Researcher: Which surface of the target does this nanobody cover? The target is a sulfurtransferase from Gammaproteobacteria.

Target sequence: MPAESRIETLQTDEEGFLLDPADWDRELAEEIARTENIEMTPDHWLVVDFVREYYEMRHSVPENRTLLRYLKERLGEEKATRKRLHALFPYGYGRQACKIAGMRKPRKLMLDV

Starting nanobody: EVQLLESGGGEVQPGGSLRLSCAASGFVSDKDFMSWYRQAPGKQREWVSIIFPDGSTEYAESVKGRFTISRDNAKNTLYLQMSSLRAEDTAVYYCARMVTWRDSSGYYRSKVYWGQGTLVTVKP

Predicted starting complex, target first:
């Protein structure tokens, strides 16, 4: 594999969001996560994959209640909390999970900041 | 492998009604997210409606009060009841289903599957 980071060779906006979502794969997602000081775990992947596919379906970032509803269905009530989401994504899942998911910056991303 | 097949499209007069169906086959569950989209000639595909696993629904502003999304999980079928149809509703309508599973490494994976589409034409 190349010694250089794929992030450095791909087109991104000023905040590092990928400009062409077709370039994304899970290896790239892990590299992006490291730039956010995140080591990906299964729970991180659950959120990232959901946000990415939800965006394909709905063209929006899921609201907190939608994401928590999804997590409750998959992981149970104990893991479906705002506290858990903050532990996974300290600067907000809307910013961090969307970035790791290789999405272009959604207009509603600033609402979580 | 999941496959989706839309049906129920056709020609209709303004103010008319149609009911679209989307039958799913393969590995699906009532926990899937299900949605309708449409694409008018020369335009980008746009979201129309979604039904969540808990049965709650959301609609694009342009169709609120005229379209109703529903499902029959026993038949693995998604519906879109369209009424008060207008010329701007003319489009190919697609259903979409987001399926979630655990891969061999134990990680959750999700994928959106799309149907082939069904044409709705509202005559001038």
């Amino acid at each position: 594999m190349p010694a250089e980071s794929r992030i450095e060779t791909l087109q991104t906006d000023e905040e590092g969001f990928l400009l062409d979502p077709a370039d994304w794969d899970r290896e790239l997602a892990e590299e992006i996560a490291r730039t956010e000081n995140i080591e990906m775990t299964p729970d991180h992947w659950l959120v990232v994959d959901f946000v990415r596919e939800y965006y394909e379906m709905r063209h929006s970032v899921p609201e907190n209640r939608t994401l928590l509803r999804y997590l409750k269905e998959r992981l149970g009530e104990e893991k479906a909390t705002r506290k858990r989401l903050h532990a996974l994504f300290p600067y907000g899942y809307g910013r961090q999970a969307c970035k790791i998911a290789g999405m272009r910056k959604p207009r509603k991303l600033m609402l979580d900041v | 492998e999941v496959q989706l097949l839309e049906s129920g499209g056709g020609e209709v007069q303004p103010g008319g009604s149609l009911r679209l169906s989307c039958a799913a086959s393969g590995f699906v569950s009532d926990k899937d997210f299900m949605s309708w989209y449409r694409q008018a000639p020369g335009k980008q595909r746009e979201w129309v409606s979604i039904i969540f696993p808990d049965g709650s629904t959301e609609y694009a502003e342009s169709v609120k009060g005229r379209f109703t999304i529903s499902r029959d999980n026993a038949k693995n079928t998604l519906y879109l009841q369209m009424s008060s149809l207008r010329a701007e509703d003319t489009a190919v309508y697609y259903c979409a289903r987001m399926v979630t599973w655990r891969d061999s490494s134990g990680y959750y994976r999700s994928k959106v599957y799309w149907g082939q589409g069904t044409l709705v034409t509202v005559k001038p």

Modeller: A mostly helical face, where the target's Phe50, Tyr54, Met57 and Tyr70 form a greasy patch among charged residues such as Glu53, Arg58 and Arg69. Numbering runs sequentially along each chain, without an antibody scheme. Every structure, gain and loss here is a computational estimate, not a measurement.

Researcher: Is binding gained or reduced with Phe33Leu+Phe52Thr+Tyr107Ala in the nanobody?

Modeller: Sharply reduced, the predictions say. In the start, Phe33 in CDR1 lies on that patch, Phe52 in CDR2 meets target Tyr54 and Thr66, and Tyr107 in CDR3 meets target Pro42 and Trp45. Removing all three rings leaves no reliable pose, perhaps through lost packing. The start remains the running best.

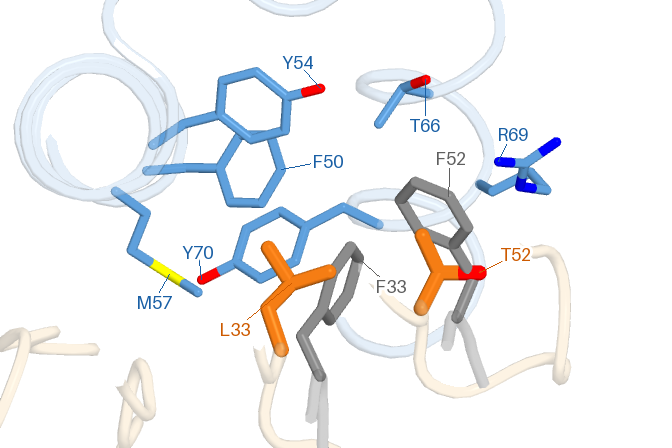
Phe33Leu+Phe52Thr near target Phe50, Tyr54 and Thr66, with old side chains gray, new ones orange and target residues blue. The close-ups each come from a single predicted structure, whose polar contacts are dashed; some don't hold up in repeat predictions, and the text doesn't count them.

Researcher: Would skipping Met98Leu+Ser110Pro mean missing a better binder?

Modeller: Yes, predicted binding improves. In CDR3, Leu98 keeps methionine's contacts with target Phe50, Glu53 and Met57 and adds Tyr54. Pro110 trades serine's hydrogen bond to target Tyr70 for added packing against Asp49 and Phe50. Fuller nonpolar contact may explain the gain, though neither substitution is isolated. Both carry forward.

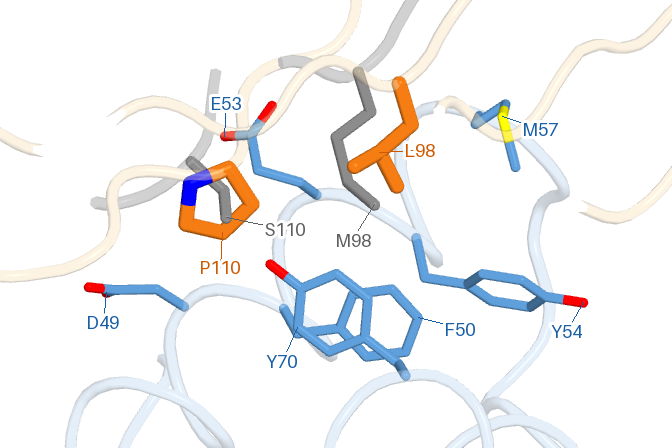
Met98Leu+Ser110Pro beside target Asp49, Phe50, Glu53 and Tyr54.

Researcher: Relative to the running best, would Asp54Glu+Leu98Phe+Tyr108Gln raise or lower binding?

Modeller: Lower it greatly, by prediction. Asp54 normally pairs with target Arg69, while Tyr108 rests on target Leu46 and Arg74. The variant cannot be placed confidently, so crowding by Phe98 or loss of the Tyr108 ring are only possible causes.

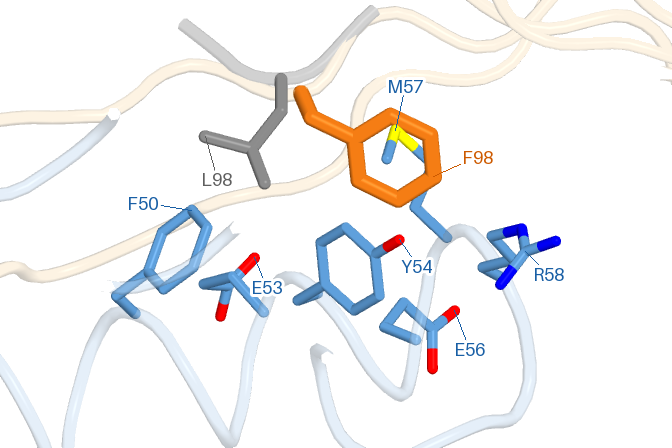
Leu98Phe overlaid on the earlier pose, near target Phe50, Tyr54 and Met57.

Researcher: Consider Lys31Tyr+Leu98Asn. Does it raise, lower or preserve binding?

Modeller: It lowers modelled binding steeply. Tyrosine cannot replace Lys31's salt bridge to target Glu73, and asparagine would put a polar amide where Leu98 covers the greasy patch. Either could matter, and no dependable pose emerges.

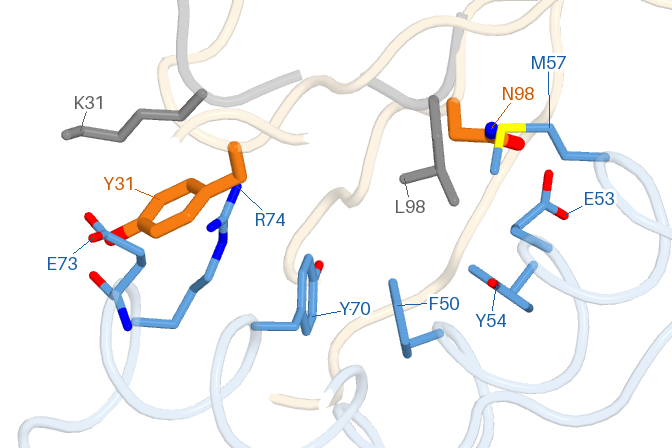
Lys31Tyr+Leu98Asn overlaid on the earlier pose, near target Phe50, Met57 and Glu73.

Researcher: For Phe33Tyr+Leu98Met+Pro110Leu, which way does binding move?

Modeller: Far downward, as computed, with no trustworthy pose. Met98 is accommodated in the start, so I suspect the added hydroxyl at position 33, near target Phe50 and Tyr70, or the replacement of compact, rigid Pro110.

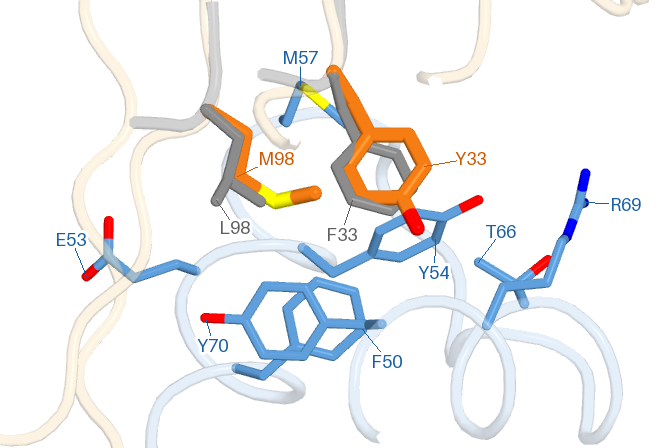
Phe33Tyr+Leu98Met overlaid on the earlier pose, near target Phe50, Met57 and Tyr70.

Researcher: Is binding gained or reduced with Tyr107Asp?

Modeller: Gained, in the prediction. The tyrosine's packing against target Pro42 and Trp45 disappears, and aspartate only grazes Pro42, so local contacts don't explain it. Elsewhere, binder Ser35 and Tyr37 gain hydrogen bonds to the backbone of target Met57 and Glu56, respectively. Asp107 joins Leu98 and Pro110 in the running best.

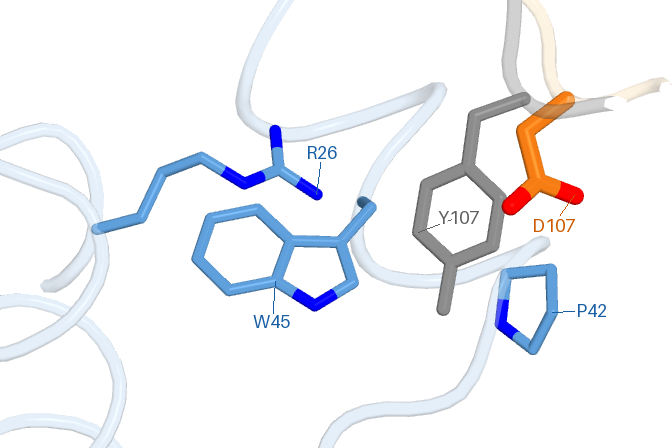
Tyr107Asp beside target Arg26, Pro42 and Trp45.

Researcher: If I leave Phe52Leu+Glu58Trp+Tyr108Asp off the panel, do I miss a better binder?

Modeller: No, expected binding falls a long way. The variant gives up Phe52's ring against target Tyr54, Glu58's charge pairing with target Arg58, and Tyr108's ring against target Leu46, Arg74 and Leu75. Its placement is uncertain, and the blame can't be divided.

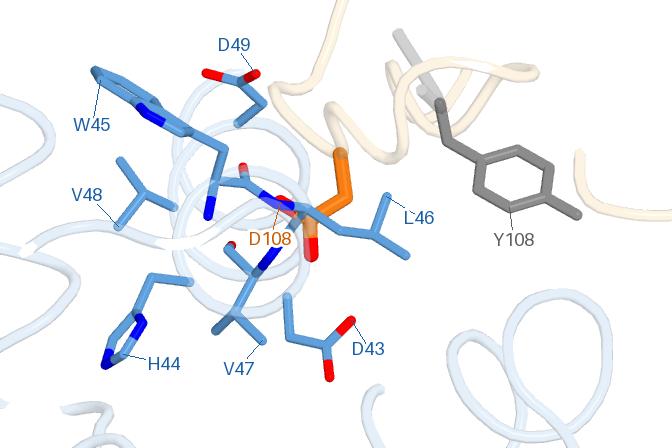
Tyr108Asp overlaid on the earlier pose, near target Trp45, Leu46 and Asp49.

Researcher: Would Tyr108Arg alone be expected to raise or lower binding against the running best?

Modeller: Lower it, and the predicted drop is large. Besides packing, Tyr108 hydrogen-bonds to the backbone of target Arg74. Arginine yields no convincing pose, suggesting that this leucine-lined spot suits an aromatic ring better than a flexible, charged chain.

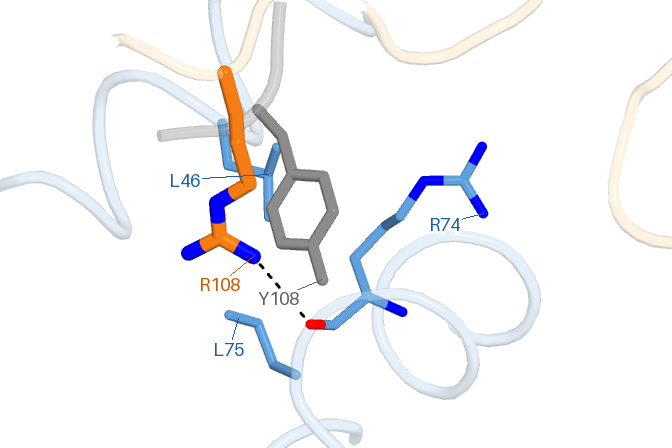
Tyr108Arg beside target Leu46, Arg74 and Leu75.

Researcher: Take Asp107Val+Tyr108Lys. Is binding raised, lowered or preserved?

Modeller: Greatly lowered, in the model. The nanobody shifts: Lys108 leaves the tyrosine's site to pair with target Glu53, and Val107 settles against target Trp24, Arg26 and Trp45. Binder Lys31 loses its salt bridge too. The new contacts apparently don't repay the losses.

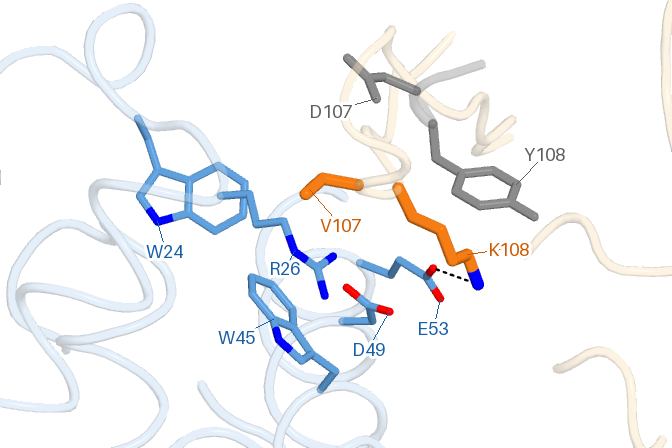
Asp107Val+Tyr108Lys near target Trp24, Trp45 and Glu53, with the old binder overlaid on the new pose.

Researcher: In which direction does Tyr108Gln+Lys111Asn take binding?

Modeller: Steeply downward, by prediction, and the pose is unresolved. Lys111 only brushes target Glu53, so losing Tyr108's broad ring is the likelier cause, although the substitutions aren't separated.

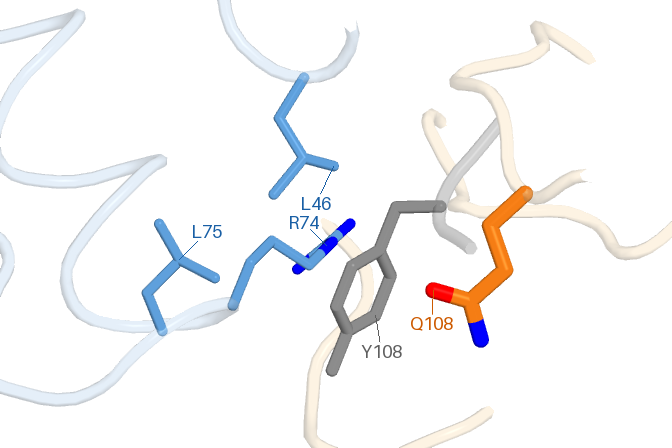
Tyr108Gln beside target Leu46, Arg74 and Leu75.

Researcher: Is binding gained or reduced with Ile50Val+Asp54Pro?

Modeller: Much reduced, computationally. In CDR2, the shorter Val50 hardly reaches target Arg58, which isoleucine leans on. Pro54 forfeits the salt bridge to target Arg69 and touches Glu73 in a shifted pose. Both original residues may help hold the nanobody in register.

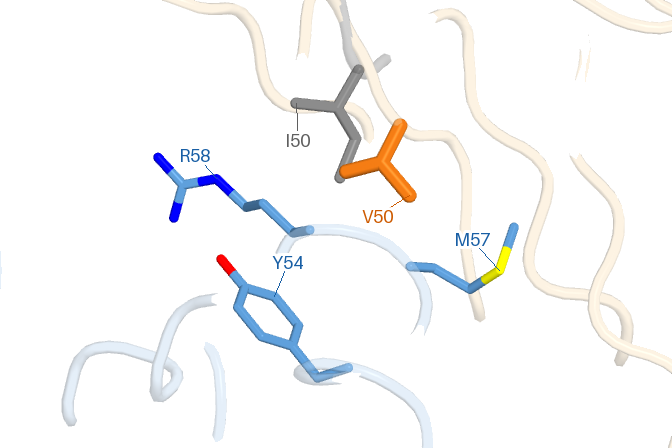
Ile50Val beside target Tyr54, Met57 and Arg58.

Researcher: Would omitting Phe33Met+Asp54Asn+Tyr108Arg cost me a better binder?

Modeller: No, predicted binding declines. The pose moves, Met33 lacks phenylalanine's contacts with target Thr66 and Tyr70, and neutral Asn54 loses the bridge to target Arg69. Arg108 finds target Asp49 and Glu53 instead, which may be why the decline is milder than with Tyr108Arg alone.

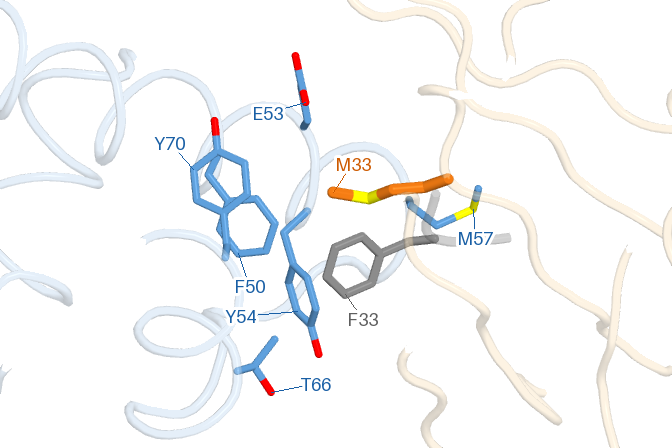
Phe33Met beside target Phe50, Tyr54, Thr66 and Tyr70.

Researcher: Compared with the running best, should Thr100Gln+Val112Tyr raise or lower binding?

Modeller: Lower it markedly, the predictions suggest. Thr100 hydrogen-bonds to target Tyr70, and Val112 sits against target Glu53 and Glu56, its backbone bonding to Glu53. Larger side chains may not fit so close to the helices, but there is no firm pose to confirm that.

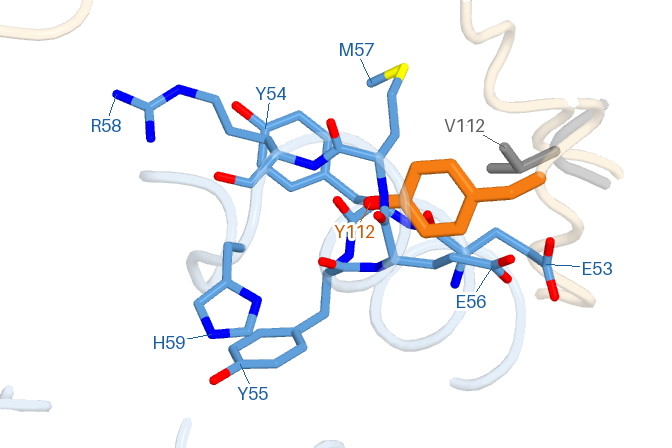
Val112Tyr overlaid on the earlier pose, near target Glu53, Glu56 and Met57.

Researcher: Consider Ile50Tyr. Does it raise, lower or preserve binding?

Modeller: It lowers computed binding severely, leaving no credible pose. Isoleucine fits against target Arg58, and I infer that a wide, rigid ring is too bulky for that space.

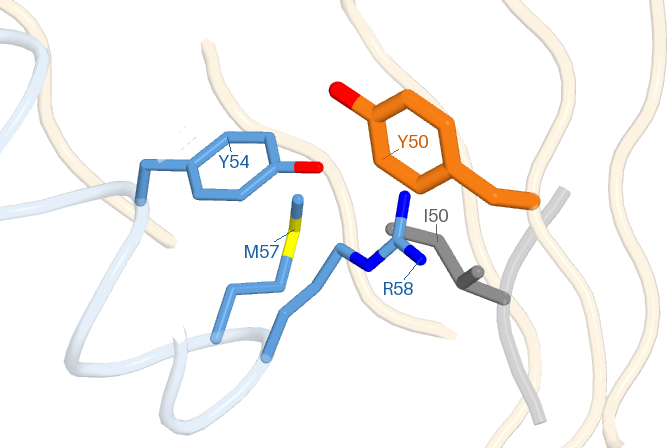
Ile50Tyr beside target Tyr54, Met57 and Arg58.

Researcher: For Lys31Ser+Phe33Glu+Tyr108Asn, what is the direction of any change?

Modeller: Strongly downward for predicted binding. Lys31's pairing with target Glu73 and two aromatic rings go together, and Glu33 would bring a charge onto the greasy patch, where shedding water is probably costly. The model settles on no clear placement.

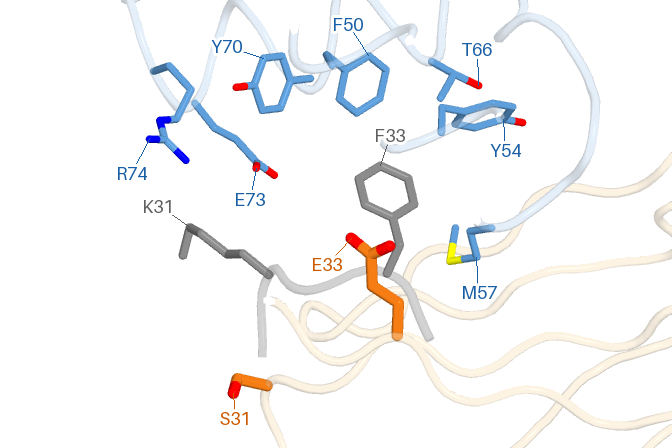
Lys31Ser+Phe33Glu beside target Phe50, Tyr54 and Glu73.

Researcher: Is binding gained or reduced with Arg109Lys+Pro110Asp?

Modeller: Heavily reduced, as modelled. Lys109 retains the positive charge that sits near target Arg26, while Asp110 would put an acid where proline touches target Asp49 and Glu53. Repulsion is plausible, though the variant has no reliable pose.

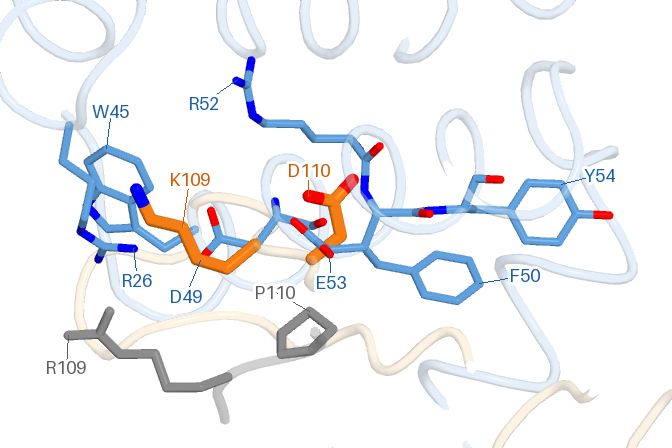
Arg109Lys+Pro110Asp overlaid on the earlier pose, near target Arg26, Asp49 and Glu53.

Researcher: Would passing over Ile50Met+Phe52Glu+Asp107Val mean missing a better binder?

Modeller: Yes, it is predicted to bind better and becomes the running best. Flexible Met50 reaches target Tyr54 as well as Arg58. Glu52 gives up phenylalanine's contact with target Tyr54 for a salt bridge to Arg65 and a hydrogen bond to Thr66. Binder Asp54 also picks up target Arg65. Val107 makes no lasting contact, so the CDR2 pair seems the likelier source, though nothing isolates it.

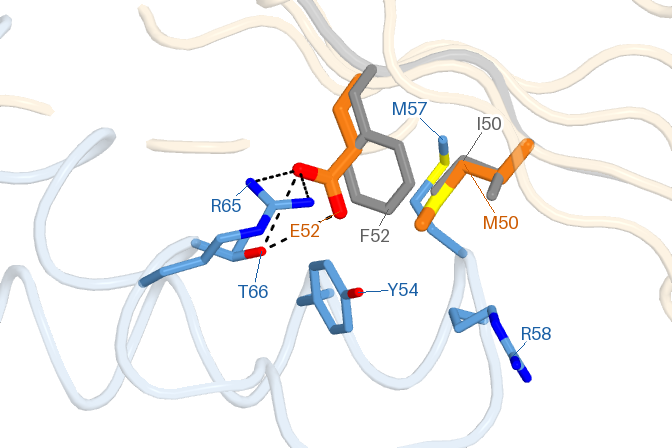
Ile50Met+Phe52Glu beside target Tyr54, Arg58, Arg65 and Thr66.

Researcher: Which design ranks highest overall?

Modeller: The one carrying Ile50Met+Phe52Glu+Met98Leu+Tyr107Val+Ser110Pro relative to the start. Its predicted binding is far better than the start's, and its interface is modelled confidently.

Final sequence: EVQLLESGGGEVQPGGSLRLSCAASGFVSDKDFMSWYRQAPGKQREWVSMIEPDGSTEYAESVKGRFTISRDNAKNTLYLQMSSLRAEDTAVYYCARLVTWRDSSGVYRPKVYWGQGTLVTVKP

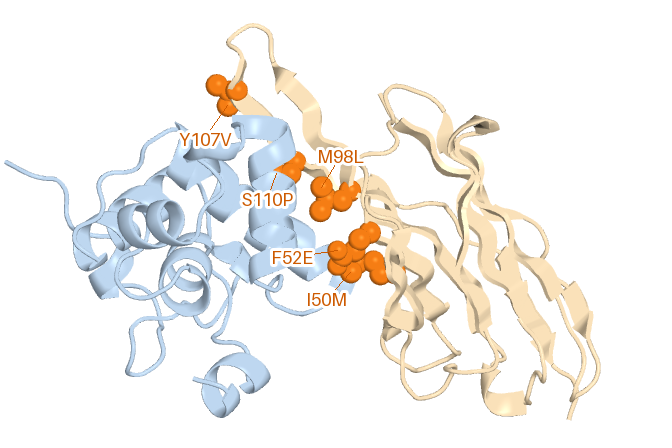
The whole final complex, target pale blue and binder pale orange, with side chains that differ from the start as orange spheres.

Researcher: So what does this target want from a binder?

Modeller: The predictions favor a nonpolar center, with binder Phe33, Leu98 and Pro110 around target Phe50, and flexible Met50 against target Tyr54 and Arg58. They favor keeping Tyr108 on target Leu46, Arg74 and Leu75, since every variant replacing it ranks lower. Around the rim they favor complementary charges: binder Glu52, Asp54 and Glu58 facing the target's arginines, and Lys31 facing target Glu73. Binder position 107 needs no steady contact.

They disfavor tyrosine at binder position 50 and arginine at 108. Less certainly, because those substitutions come in combinations, they argue against charged or polar side chains in the center, extra bulk at 98, 100 or 112, and removing the acids at 54 or 58.